# Reading a Minibinder's Interface with ThiS

Our starting design is a helical, 90-residue minibinder that lays its first and fourth helices against strands and loops of the thiamine biosynthesis protein ThiS from Flavobacteriaceae.

Target: MITIKVNQENHQFSETLALAELIRFLEIKTNGIAVAINGSVVKKSDWSLRLLQNSDEVLIIKSTQGG

Starting design: MSKKKKKKKKLKKLLENLQDFAEDLVEDEKDEENRSLFISILNKIVLGFEDFEIMDIQIDKLERLFGPQVAQFVKQQIKKEKEEEKKEKQ

A model of the two together, with the target as the first chain:
Amino acid sequence: MITIKVNQENHQFSETLALAELIRFLEIKTNGIAVAINGSVVKKSDWSLRLLQNSDEVLIIKSTQGG
Amino acid sequence: MSKKKKKKKKLKKLLENLQDFAEDLVEDEKDEENRSLFISILNKIVLGFEDFEIMDIQIDKLERLFGPQVAQFVKQQIKKEKEEEKKEKQ
Repeated sequence: MITIKVNQENHQFSETLALAELIRFLEIKTNGIAVAINGSVVKKSDWSLRLLQNSDEVLIIKSTQGG
Repeated sequence: MSKKKKKKKKLKKLLENLQDFAEDLVEDEKDEENRSLFISILNKIVLGFEDFEIMDIQIDKLERLFGPQVAQFVKQQIKKEKEEEKKEKQ
């Protein structure tokens, strides 16, 4: 069982998962976002390779550029 | 040489992290001027690391152009780098 903080909200999972799986589970749209774990950017091509660990802090950063 | 080389390596790593951040944020960006502007802003922030006036101006531009979450993240990256620099002064 691991606890992941996503944008300052705690989420618990019964087992470890990759960042890509977390994003899919939370149904986060990937257009115009970047993701950081513990203050370090994880490039979109690496989301499936980064395994989340207990107490990881995930920050979803969305551009809100007006049109 | 050792001190200057370490700082240059840290700034390059920070820039690379912010470039990855920028590429993911603007992958759908159709306006080449906005993409180029974003990279230019990040370069000025990294190169002007110790100049508060440069940082305030560039962070304000980021917030206006790309939103408060983008600006907040960049601010946090700069704060982390400054805190790490303090730890190395011992």

Every structure and change in binding here is predicted, not measured. Residues belong to the binder unless marked as the target's.

Phe21 and Phe73 cover a hydrophobic patch formed by target Ala34, Ala36, Val41, Leu59 and Ile61. Leu25 and Val70 meet target Ser63, while Asp24 and Glu27 hold target Lys44.

## Candidate 1

Problem: How would you describe the impact of tryptophan in place of Asp20, serine in place of Leu25 and glutamine in place of Asn34?

Solution: Strongly negative, by prediction, with no reliable placement on the target. Serine may forfeit Leu25's packing against target Ile33, Ala34 and Ser63, or tryptophan may crowd target Lys43.

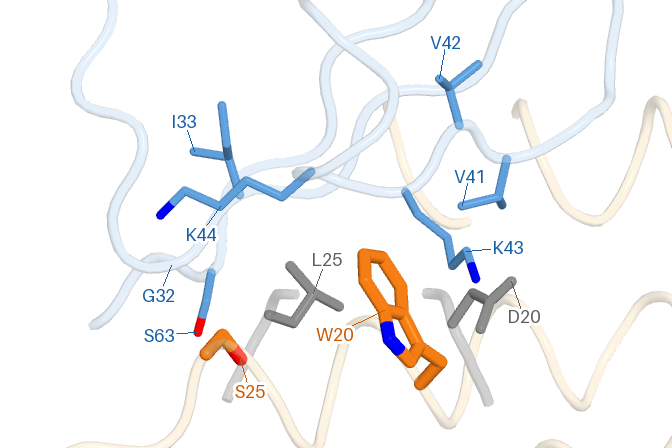
Leu25 to serine and Asp20 to tryptophan near target Ile33 and Lys43, with old side chains gray, new ones orange and target residues blue. The close-ups each come from a single predicted structure, whose polar contacts are dashed; a bond that most other predictions lack is treated as absent in the text.

## Candidate 2

Problem: Do arginine in place of Phe21, lysine in place of Val70 and leucine in place of Lys80 improve, impair or maintain binding?

Solution: They are predicted to impair it severely, leaving no credible complex. Two nonpolar interface residues become charged, and burying charge is probably costly.

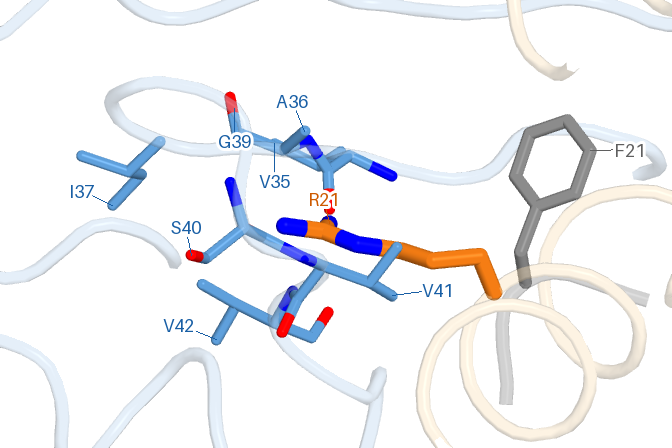
Phe21 to arginine, overlaid on the earlier pose, near target Ala36 and Val41.

## Candidate 3

Problem: Do alanine in place of Pro68 and tyrosine in place of Phe73 strengthen the binder's hold?

Solution: No, predicted binding stays roughly level. Tyrosine keeps most of the ring's packing and hydrogen-bonds to the backbone of target Gly39, but loses target Leu59. Alanine gives up only a glancing contact. We keep the starting design.

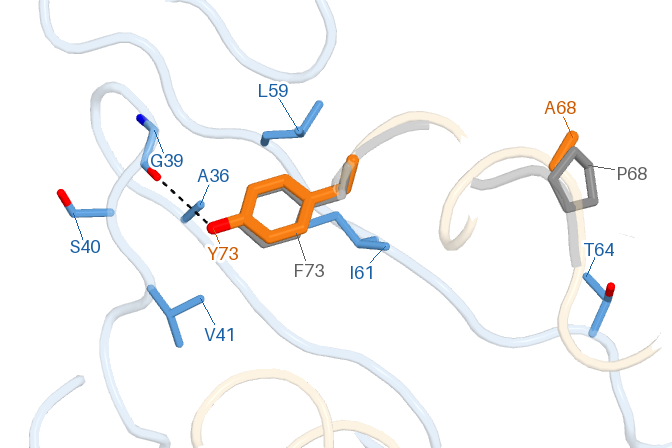
Phe73 to tyrosine and Pro68 to alanine near target Gly39, Leu59 and Thr64.

## Candidate 4

Problem: Do tyrosine in place of Phe21, asparagine in place of Val70 and valine in place of Gln76 leave binding unchanged?

Solution: No, modelled binding falls sharply, and the binder's position becomes uncertain. Phe21 sits against target Ala34, Val41 and Ile61, where a hydroxyl may lack a partner. Polar Asn70 could also disturb packing.

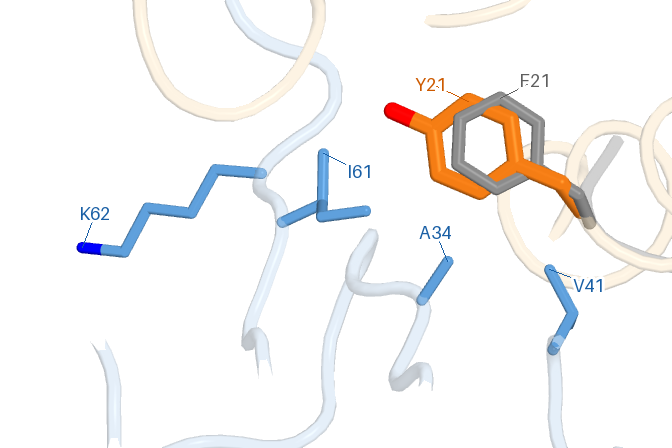
Phe21 to tyrosine near target Ala34, Val41 and Ile61.

## Candidate 5

Problem: What is the impact of isoleucine in place of Asp24 and leucine in place of Phe73?

Solution: Strongly negative in the prediction, with no dependable docking. Isoleucine's side chain cannot hydrogen-bond to the backbone of target Lys44, and leucine probably covers less of the hydrophobic patch. Either could be responsible.

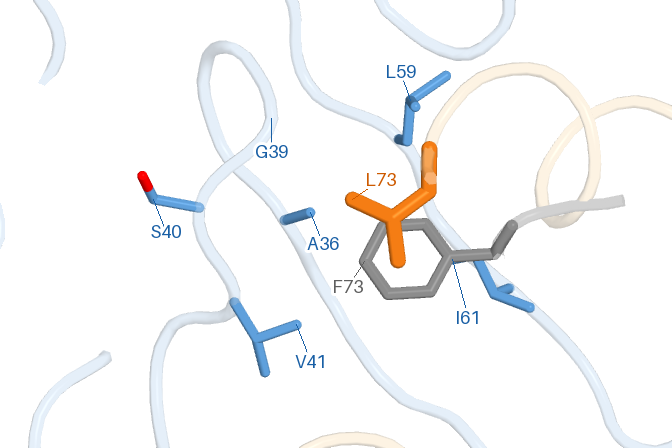
Phe73 to leucine near target Ala36, Val41, Leu59 and Ile61.

## Candidate 6

Problem: Would you estimate that leucine in place of Asp28 improves, impairs or maintains binding?

Solution: It greatly impairs predicted binding, and no convincing arrangement emerges. Asp28 only grazes target Asn31 and Gly32, so contacts do not explain this. Perhaps aspartate supports the shape of its loop.

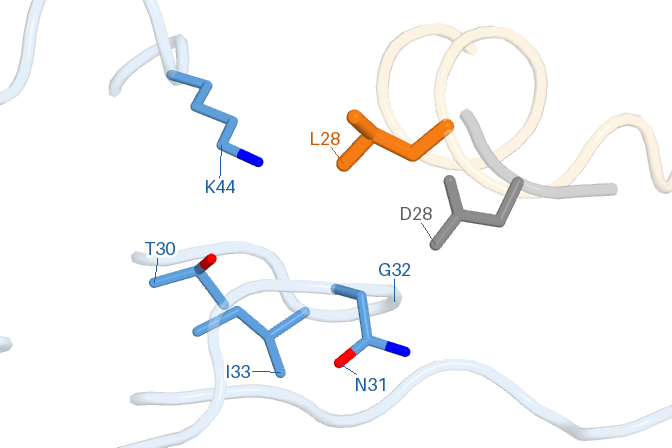
Asp28 to leucine near target Asn31 and Gly32.

## Candidate 7

Problem: Do leucine in place of Phe21 and glutamate in place of Asp24 strengthen the hold?

Solution: Yes, predicted binding is much stronger. The longer Glu24 keeps the hydrogen bonds with target Lys44, adds a salt bridge to it and packs against target Lys43. Leu21 contacts only target Ile61, while Asn17 gains hydrogen bonds to the backbone of target Gly39 and Val41, and Gln77 loses its bond to that glycine.

Longer reach, reduced bulk or both may seat the first helix better. Both mutations enter the working design, our baseline for comparison.

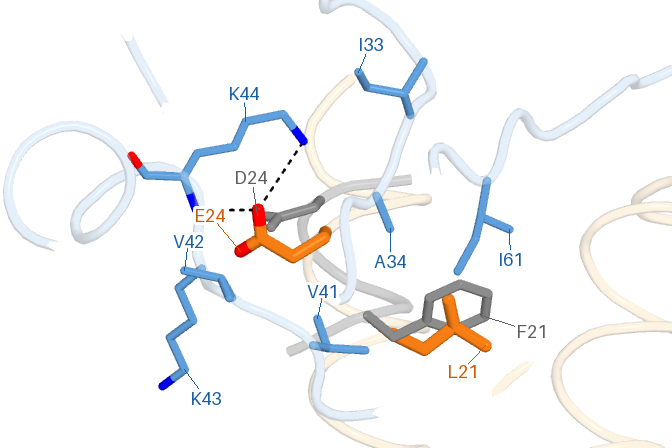
Asp24 to glutamate and Phe21 to leucine near target Lys43, Lys44 and Ile61.

## Candidate 8

Problem: Does histidine in place of Val26 leave binding unchanged?

Solution: No, computed binding goes down. Neither side chain steadily touches the target from this loop, yet Asn17 loses its hydrogen bonds and Glu24 its packing against target Lys44, suggesting an indirect shift of the first helix.

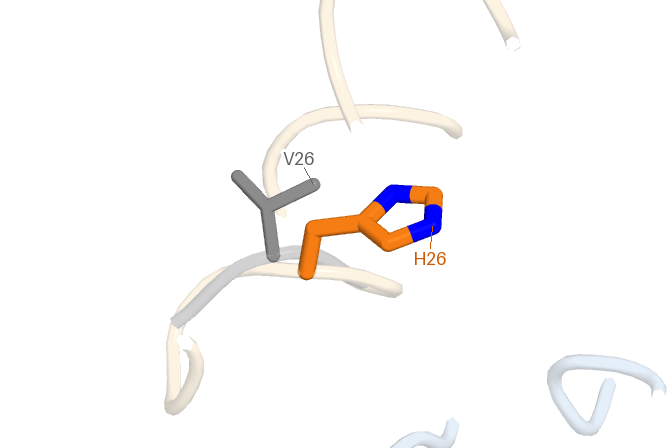
Val26 to histidine, with no target residue close enough to draw.

## Candidate 9

Problem: How would you describe the effect of glutamine in place of Glu23 and leucine in place of Phe73?

Solution: Very negative, as modelled, with no trustworthy complex. Glu23 merely brushes target Lys43, whereas Phe73 spans the hydrophobic patch. Suspicion again falls on losing the ring, though that change is not isolated.

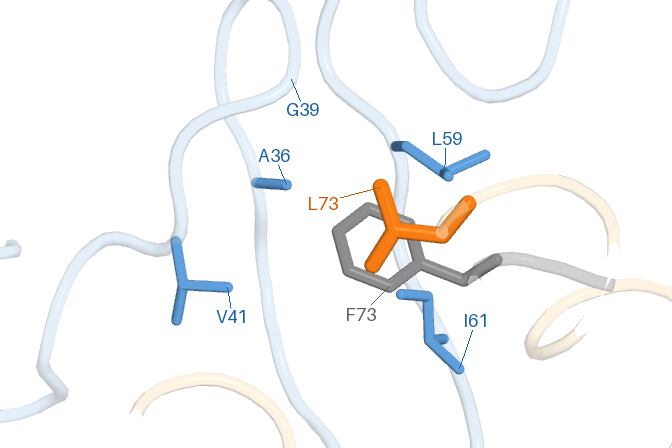
Phe73 to leucine beside target Ala36, Val41 and Ile61.

## Candidate 10

Problem: Does asparagine in place of Asp20 improve, impair or maintain binding?

Solution: It is expected to maintain it. Both similarly sized residues rest against target Val41, so the charge seems dispensable. The working design keeps Asp20.

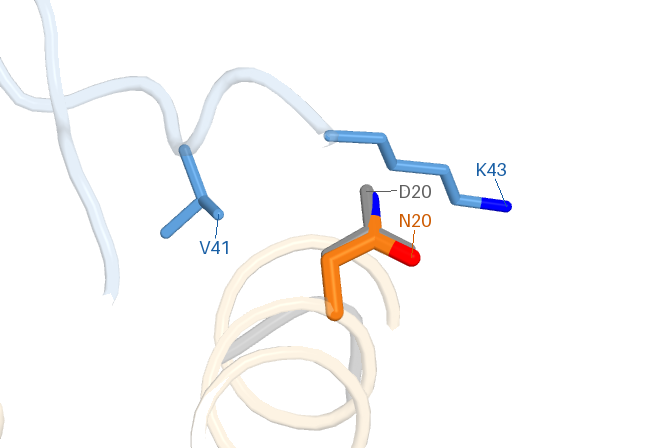
Asp20 to asparagine near target Val41 and Lys43.

## Candidate 11

Problem: Do glutamine in place of Glu16, methionine in place of Asp31 and arginine in place of Lys86 tighten the hold?

Solution: No, predicted binding stays about where it is. Met31 reaches from its loop to target Gln65, while the other two make no lasting contact. None is carried forward here.

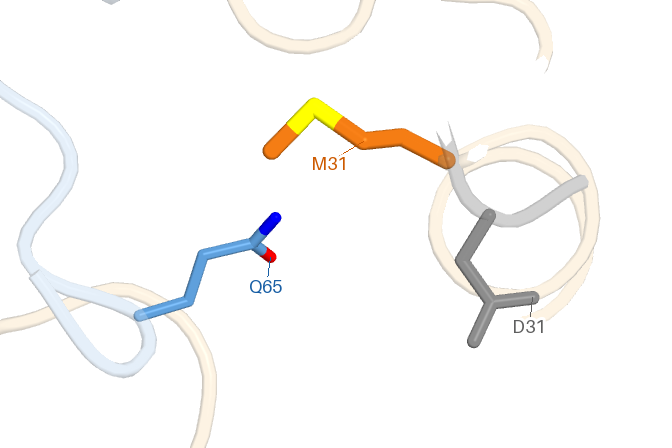
Asp31 to methionine near target Gln65.

## Candidate 12

Problem: Is binding unchanged with asparagine in place of Asp20, glutamate in place of Lys30 and methionine in place of Phe38?

Solution: No, it is predicted to drop steeply. Asn20 still meets target Val41, but Asn17's hydrogen bonds vanish as Glu24 and Leu25 repack. Since Asn20 alone is tolerated, the other mutations or the combination probably cause the shift.

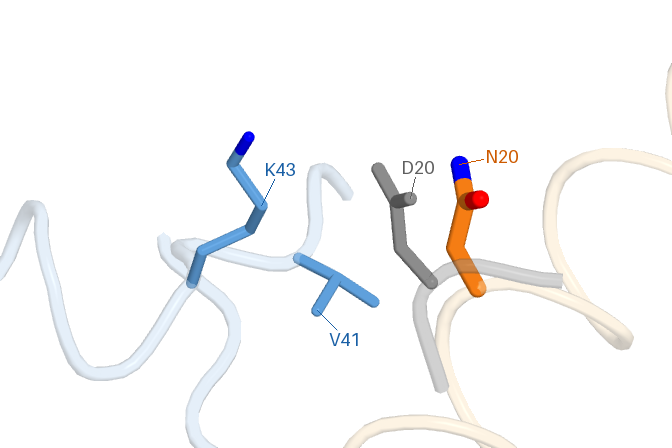
Asp20 to asparagine beside target Val41 and Lys43.

## Candidate 13

Problem: What impact do glutamate in place of Lys5, aspartate in place of Glu29 and arginine in place of Gln77 have?

Solution: A negative one, by prediction. The shorter Asp29 loses a hydrogen bond to target Gln65. Arg77 bonds to the backbone of target Gly39 while Asn17 lets go of it, possibly through competition.

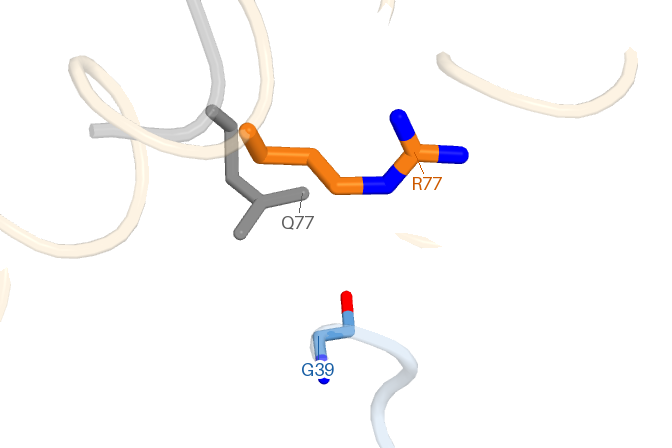
Gln77 to arginine near target Gly39.

## Candidate 14

Problem: Would tryptophan in place of Val70 improve, impair or maintain binding?

Solution: It impairs modelled binding severely. Valine fits against target Ser63, whereas tryptophan lies against target Ile61. New contacts appear elsewhere, but Asn17's hydrogen bonds and the bond from Glu24's backbone to target Lys44 disappear. The bulky ring probably displaces the binder.

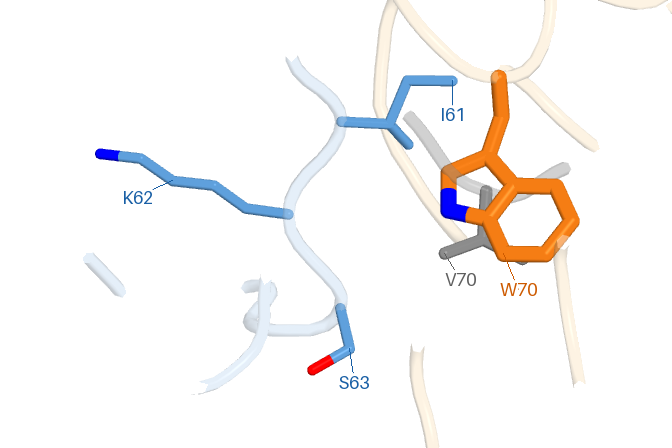
Val70 to tryptophan near target Ile61, Lys62 and Ser63.

## Candidate 15

Problem: Do asparagine in place of Asp20, histidine in place of Val26 and lysine in place of Gln58 strengthen binding?

Solution: No, predicted binding gets much weaker. The mutated positions neither gain nor lose contacts, but Asn17 and Glu24 suffer the same losses as with His26 alone, again suggesting an indirect effect.

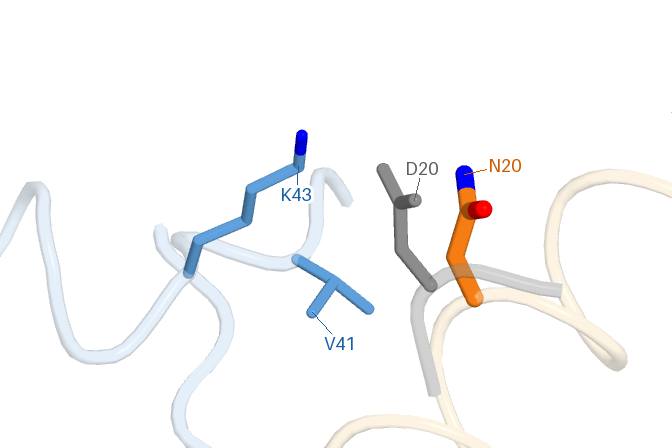
Asp20 to asparagine, with target Val41 and Lys43.

## Candidate 16

Problem: Do methionine in place of Asp31, glutamate in place of Asn34 and methionine in place of Phe38 leave binding unchanged?

Solution: No, computed binding goes up. In and just before the second helix, Glu34 and Met31 skim target Gly66, while Met38 has no steady target partner. Elsewhere, Glu27 gains packing against target Lys44, and Gln77 regains its bond to target Gly39. The benefit may be indirect, and no single mutation earns the credit. All three join the working design.

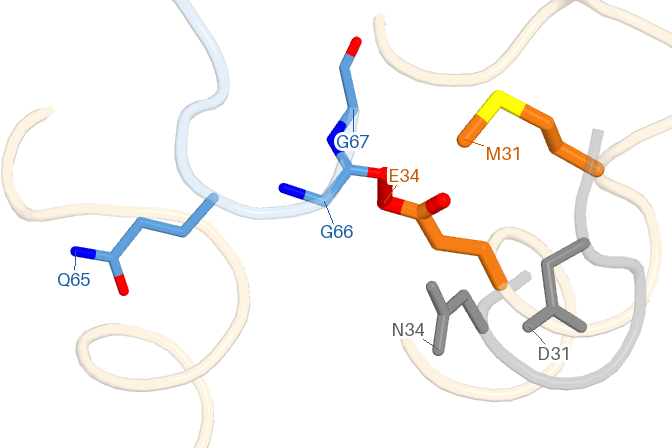
Asn34 to glutamate and Asp31 to methionine near target Gln65, Gly66 and Gly67.

## Candidate 17

Problem: How would you describe the impact of histidine in place of Val26 on this working design?

Solution: Positive, by prediction. His26 lightly touches target Ser63 and Gln77 loses its hydrogen bond, which hardly explains a gain. The same mutation hurts in candidate 8, so its effect apparently depends on the changes at positions 31, 34 and 38. We keep His26.

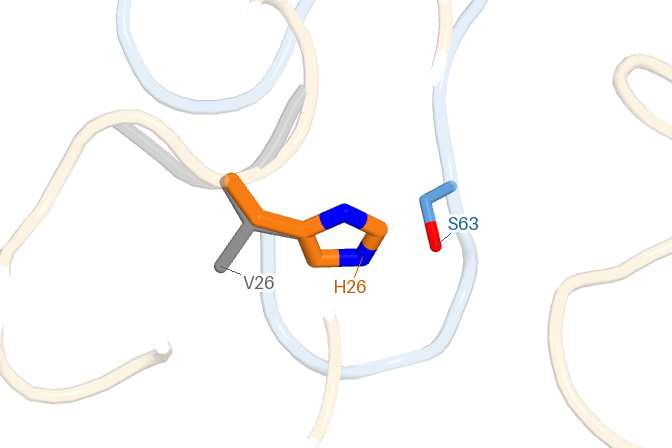
Val26 to histidine near target Ser63.

## Candidate 18

Problem: Do alanine in place of Leu47 and threonine in place of Gln77 improve, impair or maintain binding?

Solution: They are expected to impair it greatly. Thr77 bonds to the backbone of target Gly39, but Asn17's bonds disappear, as does Phe66's backbone bond with target Thr64. Alanine may loosen the second helix's internal packing, or threonine may compete with Asn17.

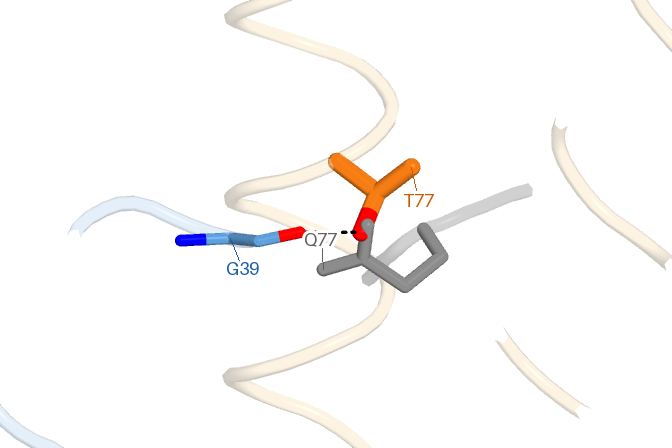
Gln77 to threonine near target Gly39.

## Candidate 19

Problem: Do arginine in place of Lys13 and valine in place of Ile78 strengthen the hold?

Solution: No, modelled binding stays much the same. Both are conservative helix mutations without steady target contact, and neither is kept.

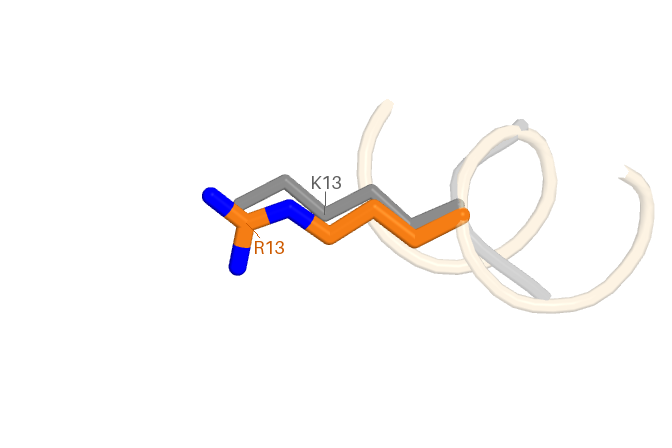
Lys13 to arginine, with no target residue close enough to draw.

## What ThiS wants from a binder

The best design is candidate 17, predicted to bind far better than the start. It carries Leu21, Glu24, His26, Met31, Glu34 and Met38.

Final design: MSKKKKKKKKLKKLLENLQDLAEELHEDEKMEEERSLMISILNKIVLGFEDFEIMDIQIDKLERLFGPQVAQFVKQQIKKEKEEEKKEKQ

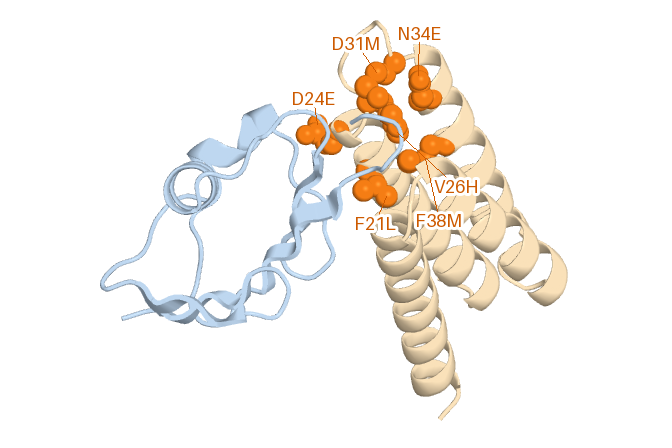
The final complex, with the target pale blue, the binder pale orange and side chains that differ from the start as orange spheres.

The predictions favor a closely fitted nonpolar center: an aromatic ring at 73 over the hydrophobic patch, leucine at 21 against target Ile61, leucine at 25 against target Ile33 and Ala34, and compact valine at 70. Around it, they favor glutamates at 24 and 27 paired with target Lys44, and hydrogen bonds to the target's backbone from Asn17, Gln69 and the backbone of Phe66.

They disfavor leucine at 28, tryptophan at 70, and combinations that remove the ring at 73 or put polar groups at 21, 25 or 70. Every candidate that loses an Asn17 hydrogen bond fares worse, whatever contacts it gains. Peripheral positions such as 26 can help or hurt, so judge them together with their neighbors.